# Residue replacements in an antibody Fv designed against a RelE/ParE family toxin

The target is a type II toxin-antitoxin system RelE/ParE family toxin from Frankiaceae.

Target sequence: MPTYAATVRFYADYRRLRPEQRAAFDRARKLFFQGLTEGRFHPSLRVKSFKSKPGMWELTWAPDGRALWSYGPPQPGHGSDPHVIWARVGSHDIFRD

Starting Fv, with VH and VL each numbered sequentially: VH: QVQLVQSGAEVKKPGASVKVSCKASGYDIEYDLIHWVRQAPGQGLEWMGRIFLPIGNTKYAPRLQDRVTMTRDTSTSTVYMELSSLRSEDTAVYYCARTSMDMDLNDFVWGQGTTVTVSS VL: DVVMTQSPLSLPVTLGQPASISCKSSQSLLDDFGINWLNWFQQRPGQSPRRLIYKASNRDSGVPDRFSGSGSGTDFTLKISRVEAEDVGVYYCMQDIGALRTFGQGTRLEIK

Modelled complex:
């Protein structure tokens, strides 16, 4: 089962979301982790490499909703399961920060 | 263009192991999955498993999971498939194939195949 | 394991005539979002396979429009509207709904 961690900035971003936005991101996050397990991402997530920061990736959780993430090192006790580091969440404005 | 180039044909005895390589060229990749698929003479395709190149995590077909190992060398963009305890029924052409998890890279590219013959 | 069953296993066709290949899965390939995780591959004699169709009905880049895929859930069909000489080969369906992939047995298409 994939594991995850998040940056301090991500937690601040997440707290700034409205309740319905947090629910939408949480649904997309479940779909995202299912895709990591299955070896394919659902098309609605529009997973793409974030070319301006090597190793950074983006996904879409709502029409204006974006998140930035990266792979981290495998975690002890989880074998080779993917580990994800959440960096940002919010509108497309997070690309400008 | 992405190419997958595989190592040459192998002849092995029962009980030995074989290690086939698959080298990707043509760009740097972060979301590529390398699948291994084999085809015995006159038979259909059998999916063996896959490895995610950037982080090395694997998934194997349950029928083969005790005998197959997939590894990577990120410095050369090369994937290896090792099959141990070979039997005559492992005689097949072994293919590698890539898919991408990046939605902008929607292709399915196959290597040329590697013939492995297991005979006493 | 998801079992994929193709029919027919051998398909002789006259040039210029249509061909139809069936693929049935032991479980639904339709996900909660309406996507069918079913692929079709072609393997010409002496060549590596190539993908023709993904997500049941989407043609891959460079695949002629005489190829079409249809179906949902457990029943899928590959159609060739007018068979040409270069279409000779073996056709495989493959499911990728879960973490494991499985192929059908293959359908050998030949010109009679």

All structures are modeled, and each binding outcome is a prediction from the modeled interface, not a measurement.

## 1. VH Asp102Glu

The first design lengthens an acidic side chain in CDR-H3. The starting Fv has no reliable placement on the target, so the contacts of VH Asp102 are unknown. The design is predicted to bind worse. It has no dependable pose either, which leaves the loss unexplained, and the starting Fv remains the current lead.

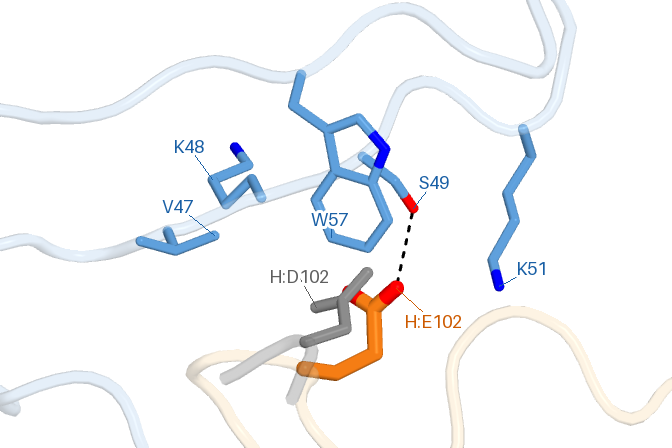
VH Asp102Glu is shown with the old side chain in gray, the new one in orange, and target Lys48, Ser49, Lys51 and Trp57 in blue. Dashes in these pictures mark polar contacts in a single prediction; a bond that most other predictions lack is treated as absent in the text.

## 2. VH Asp104Thr and VL Ile35Glu

VH Asp104Thr removes a negative charge from CDR-H3, while VL Ile35Glu adds one to CDR-L1. Neither original residue has assignable contacts. Predicted binding is essentially unchanged. The pose stays uncertain, and neither replacement is kept.

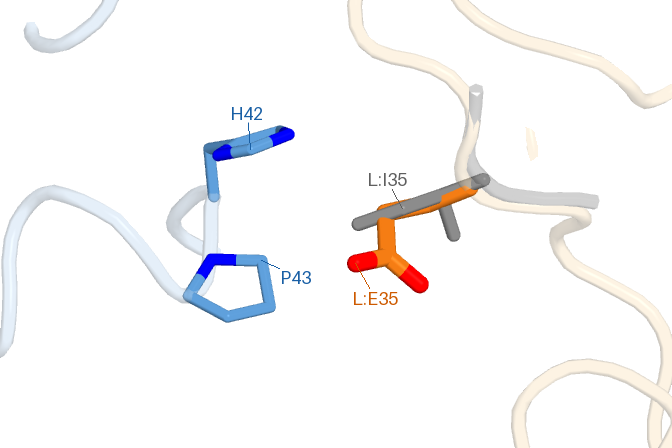
VL Ile35Glu is shown with target His42 and Pro43.

## 3. VH Arg50Glu and VH Asp104Gly

This design reverses a charge in CDR-H2 and removes a side chain from CDR-H3, again at positions with unknown partners. Together the replacements are predicted to diminish binding. No trustworthy pose is available to suggest why, and both are dropped.

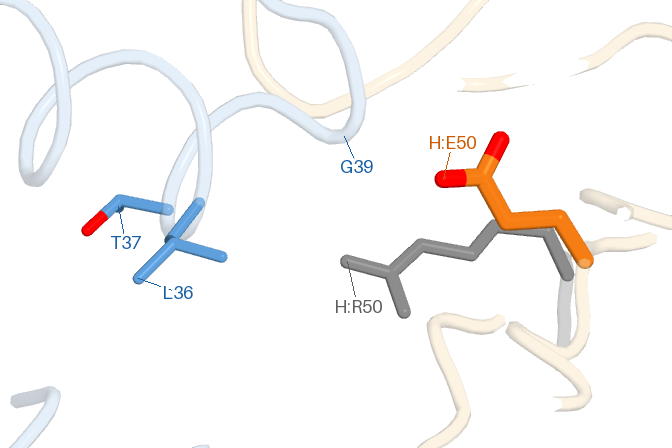
VH Arg50Glu appears with target Leu36, Thr37 and Gly39.

## 4. VH Met103Gln and VL Phe33Tyr

VH Met103Gln exchanges a thioether for an amide in CDR-H3, and VL Phe33Tyr adds a hydroxyl to a CDR-L1 ring. What the old residues touch is undetermined. The design is predicted to bind far better and becomes the current lead.

A defined pose now emerges. VH Gln103 hydrogen-bonds to the backbone of target Phe41, His42, Arg46 and Val47, lies against Phe41, Arg46 and Val47, and pairs its own backbone with that of Val47. VL Tyr33 rests against target Leu31 and His42. An amide both donates and accepts hydrogen bonds, which probably suits the exposed loop backbone, although this design cannot divide the credit between the replacements.

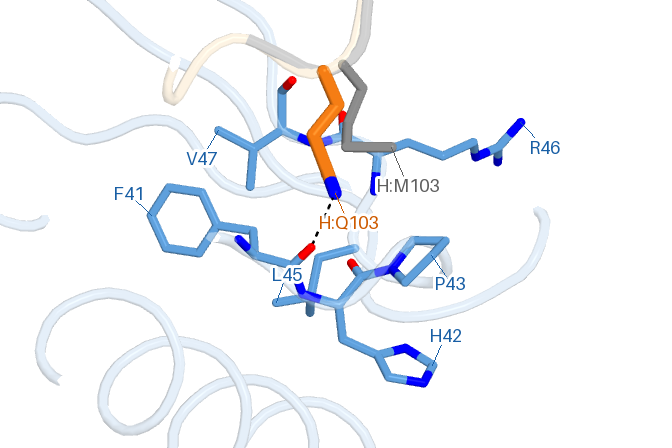
VH Met103Gln is shown with target Phe41, His42, Arg46 and Val47.

## 5. VH Gln103Ala

Alanine removes the amide that engages the target backbone between Phe41 and Val47. This replacement is predicted to diminish binding. VH Ala103 keeps the main-chain bond to target Val47 and contact with Arg46, but the other hydrogen bonds disappear, and VH Asp102 loses contact with target Trp57. The glutamine side chain thus appears to act as an anchor, and it is retained.

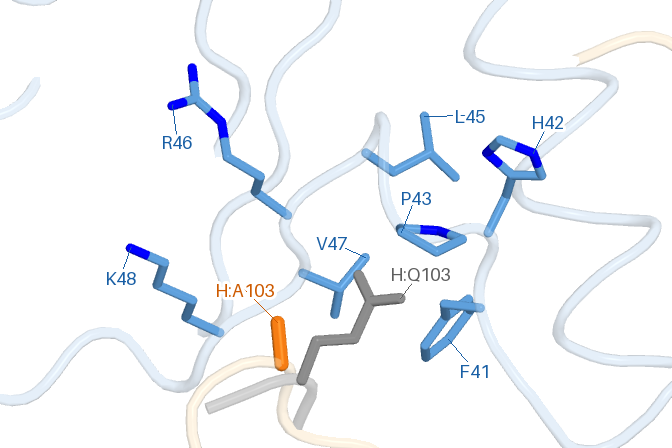
VH Gln103Ala is drawn with target Phe41, His42, Arg46 and Val47.

## 6. VL Tyr33Ile

A branched aliphatic side chain replaces the CDR-L1 ring that meets target Leu31 and His42. The design is predicted to bind worse. VL Ile33 touches only His42, and a new contact between VH Asn57 and target Pro82 does not compensate. Isoleucine is probably too short to span the loop at His42 and the helix at Leu31, so tyrosine stays.

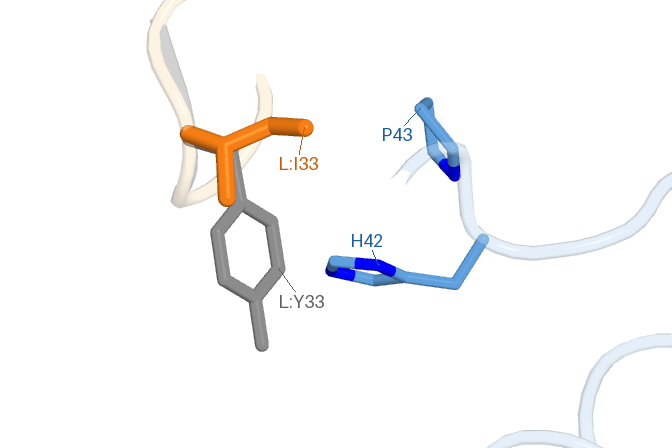
VL Tyr33Ile is shown with target His42 and Pro43, with the old binder laid onto the new pose.

## 7. VH Tyr31Leu and VH Asn57Leu

Leucine replaces both VH Tyr31 in CDR-H1, which contacts target Ser49 and Trp57, and VH Asn57 in CDR-H2, which contacts target Ser80. The pair is predicted to diminish binding sharply, and the Fv can no longer be placed reliably. Loss of the ring, the amide or both may be responsible. The current lead stands.

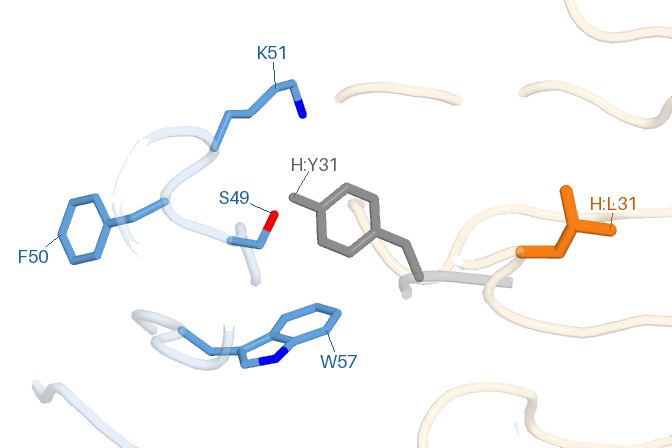
VH Tyr31Leu is shown on the earlier design's pose with target Ser49, Phe50, Lys51 and Trp57.

## 8. VH Leu33Met and VL Ala99Val

Both replacements keep a nonpolar side chain. VH Leu33 in CDR-H1 sits against target Gly39, and VL Ala99 in CDR-L3 grazes target Thr37 and Glu38. The design is predicted to bind about as well as the current lead. VH Met33 preserves the Gly39 contact, and VL Val99 settles against Thr37. These sites seem to tolerate modest changes in shape, but neither replacement is carried forward.

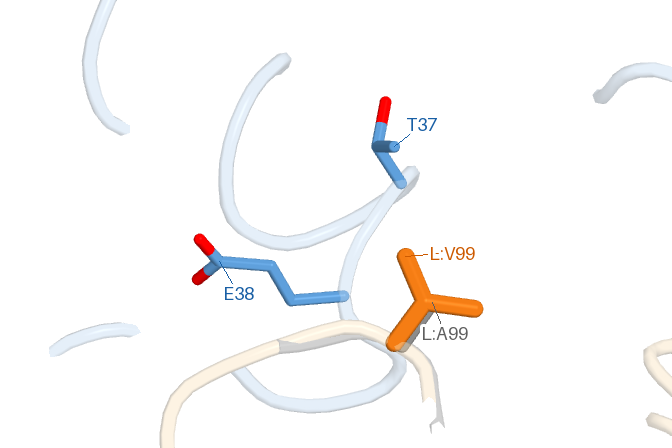
VL Ala99Val appears with target Thr37 and Glu38.

## 9. VH Tyr31Leu

Here leucine replaces the ring beside target Ser49 and Trp57 while VH Asn57 is left intact. The design is predicted to bind worse and is set aside. VH Leu31 touches target Trp57 and Tyr71 but not Ser49. VH Pro54 also gains contact with target Tyr71, while VH Asp102 parts from target Trp57. A flat aromatic side chain likely fits this surface better. The loss is smaller than in design 7, suggesting that VH Asn57Leu adds to the penalty there.

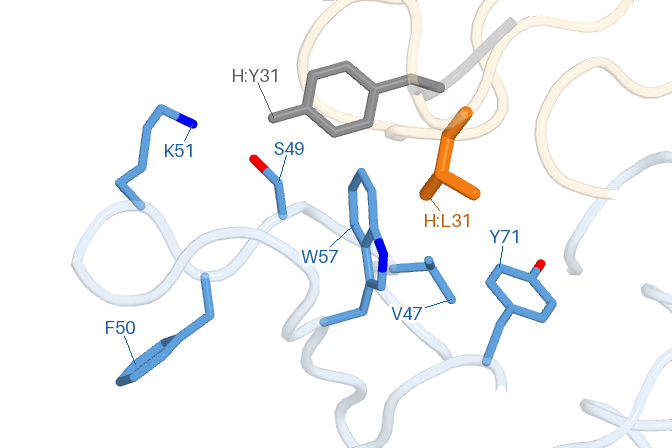
VH Tyr31Leu is drawn with target Ser49, Trp57 and Tyr71.

## 10. VH Tyr31Phe and VH Asp104Tyr

VH Tyr31Phe removes the hydroxyl from the ring next to target Ser49 and Trp57. VH Asp104Tyr puts a ring in place of the acid lying against target Lys48. Worse binding is predicted, and neither is kept. VH Phe31 retains both partners, and VH Tyr104 touches target Arg46 as well as Lys48, so the contacts do not explain the decline or show which replacement causes it.

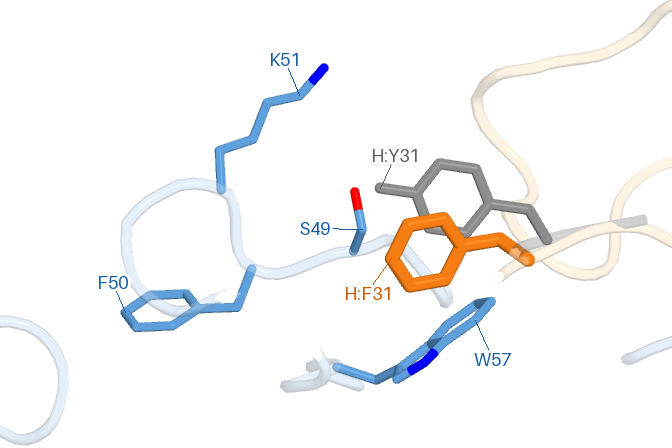
VH Tyr31Phe is shown with target Ser49, Phe50, Lys51 and Trp57.

## 11. VH Glu30Ile

This replacement makes an acidic CDR-H1 position hydrophobic. VH Glu30 has no persistent contact with the target. Predicted binding stays about level. VH Ile30 likewise finds no stable partner, probably because the position lies outside the interface, and the current lead is unchanged.

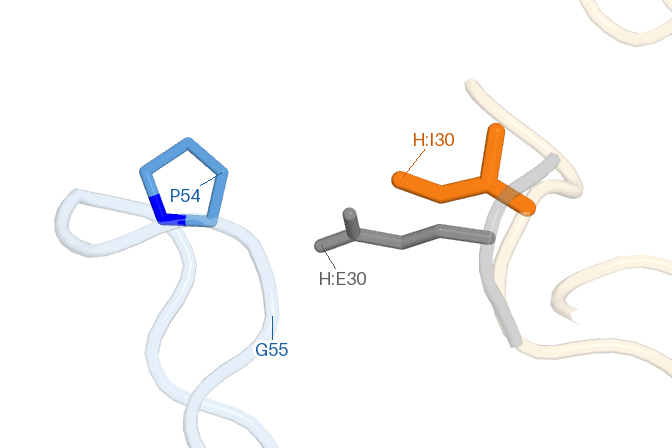
VH Glu30Ile appears with target Pro54 and Gly55.

## 12. VH Asp104Arg

Arginine reverses the charge of the CDR-H3 residue that rests against target Lys48. The replacement is predicted to boost binding, and this design becomes the current lead. VH Arg104 still lies along Lys48 and adds a hydrogen bond to target Ser49, although it comes close to the positive charge of target Lys51. Its reach and hydrogen-bond donors apparently outweigh that repulsion, an outcome that charge matching alone would miss.

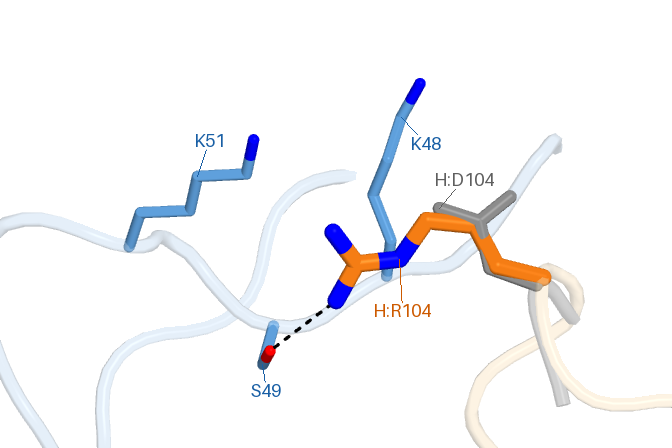
VH Asp104Arg is shown with target Lys48, Ser49 and Lys51.

## 13. VL Ile97Asp and VL Ala99Asn

Two CDR-L3 positions become polar. VL Ile97 hydrogen-bonds through its backbone to target Arg40, and VL Ala99 lightly brushes target Thr37 and Glu38. The design is predicted to bind far worse and is discarded.

VL Asp97 loses the hydrogen bond and scarcely reaches Arg40, while VL Asn99 has no lasting contact. VL Asp96 gains a salt bridge to Arg40, but VH Met101 separates from target Leu36. The pair may disturb the fit around this part of the target by more than a salt bridge can repay.

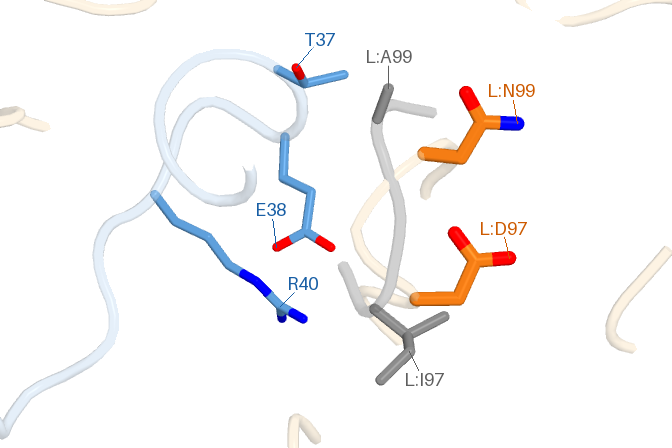
VL Ile97Asp and VL Ala99Asn are drawn with target Thr37, Glu38 and Arg40.

## 14. VH Arg104Ser

A short, neutral side chain replaces the arginine that contacts target Lys48, bonds to Ser49 and approaches Lys51. The change is predicted to diminish binding. VH Ser104 only skims target Val47 and Lys48, the Ser49 bond is gone, and VH Met101 loses target Leu36. Reach again seems to matter more than relief of charge repulsion, and arginine is retained.

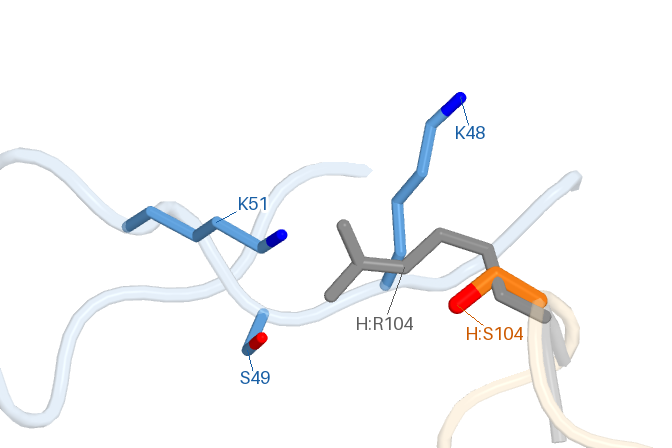
VH Arg104Ser is shown with target Lys48, Ser49 and Lys51.

## 15. VH Asn57Ile

Isoleucine replaces the CDR-H2 amide that touches target Ser80. This design is predicted to bind worse than the current lead and is not kept. VH Ile57 contacts target Pro82 instead of Ser80, and the contact between VH Met101 and target Leu36 is lost. An aliphatic side chain may be a poor match for the polar Ser80 end of this loop, consistent with the inference about leucine in design 7.

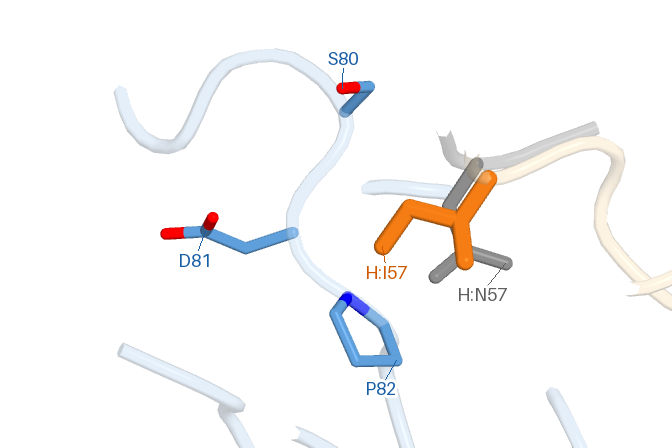
VH Asn57Ile appears with target Ser80, Asp81 and Pro82.

## 16. VH Asn57His

The same asparagine beside target Ser80 now becomes histidine. No appreciable change in binding is predicted. VH His57 keeps the Ser80 contact and also reaches target Pro82. A polar side chain that stays against Ser80 appears sufficient, with no evident benefit from the added contact. The current lead keeps asparagine.

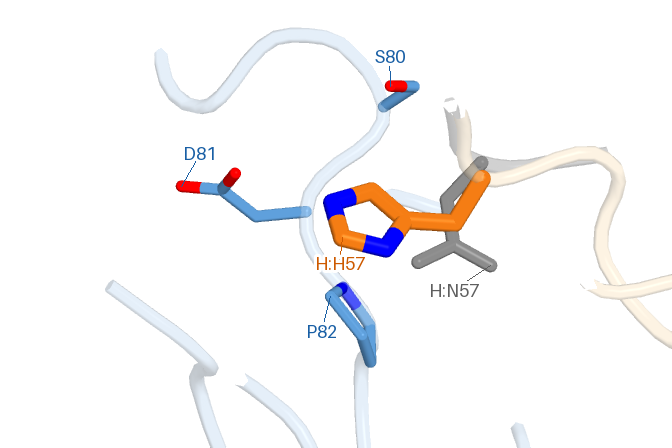
VH Asn57His appears with target Ser80, Asp81 and Pro82.

## 17. VH Ile55Tyr and VL Ile97Phe

Two isoleucines become aromatic. VH Ile55 in CDR-H2 lies against target Tyr71 and Pro82, and VL Ile97 in CDR-L3 makes a backbone hydrogen bond to target Arg40. The pair is predicted to boost binding greatly, and both replacements enter the current lead.

VH Tyr55 keeps the earlier contacts, extends to target Pro74 and hydrogen-bonds to the backbone of target Gly72 and His83. VL Phe97 gives up its hydrogen bond and has only marginal contact with Arg40. Elsewhere, VH Tyr31 reaches target Tyr71, VH Phe52 meets target Pro82, and VH Arg50 bonds to the backbone of target Thr37. Tyrosine plausibly suits its site by offering a ring to the prolines and a hydroxyl to the backbone. Neither replacement is tested alone, however, so the gain belongs to the pair.

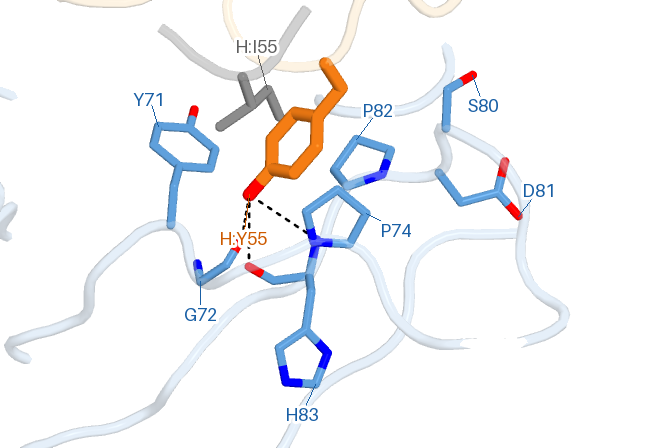
VH Ile55Tyr is shown with target Tyr71, Gly72, Pro74, Pro82 and His83.

## What the predictions favor

Design 17 is the best overall and is predicted to bind far better than the starting Fv, with a confidently modeled interface. It carries VH Ile55Tyr, Met103Gln and Asp104Arg, together with VL Phe33Tyr and Ile97Phe.

Final sequence: VH: QVQLVQSGAEVKKPGASVKVSCKASGYDIEYDLIHWVRQAPGQGLEWMGRIFLPYGNTKYAPRLQDRVTMTRDTSTSTVYMELSSLRSEDTAVYYCARTSMDQRLNDFVWGQGTTVTVSS VL: DVVMTQSPLSLPVTLGQPASISCKSSQSLLDDYGINWLNWFQQRPGQSPRRLIYKASNRDSGVPDRFSGSGSGTDFTLKISRVEAEDVGVYYCMQDFGALRTFGQGTRLEIK

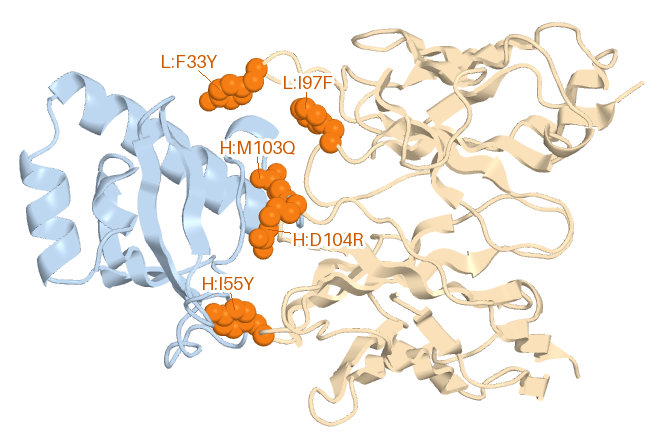
The final complex is shown with the target in pale blue, the Fv in pale orange, and side chains that differ from the start as orange spheres.

The predictions favor a binder that combines close packing with hydrogen bonds to the backbone of the target's loops. CDR-H3 forms the center. Glutamine at VH 103 engages the stretch from target Phe41 to Val47, and a long hydrogen-bond donor, arginine, is preferred at VH 104 despite the nearby lysines. Beside them, VH Met101 covers target Leu36 and Gly39 to Phe41, while VH Asp102 bonds to target Ser49.

Around this center, tyrosine is favored at VH 31 against target Trp57 and at VL 33 against target Leu31 and His42. Tyrosine at VH 55, among target Tyr71, Pro74 and Pro82, is favored in combination with VL Phe97. VH 57 does best with a polar residue, asparagine or histidine. VL Asp31, Ile35, Trp37 and Lys55 surround target His42 and Pro43, and VL Asp96 and Arg101 bond to target Arg40 and Glu38, respectively, although none of these is varied alone.

The predictions argue against shortening VH 103 or VH 104, placing aliphatic residues at VH 31, VH 57 or VL 33, and combining aspartate at VL 97 with asparagine at VL 99.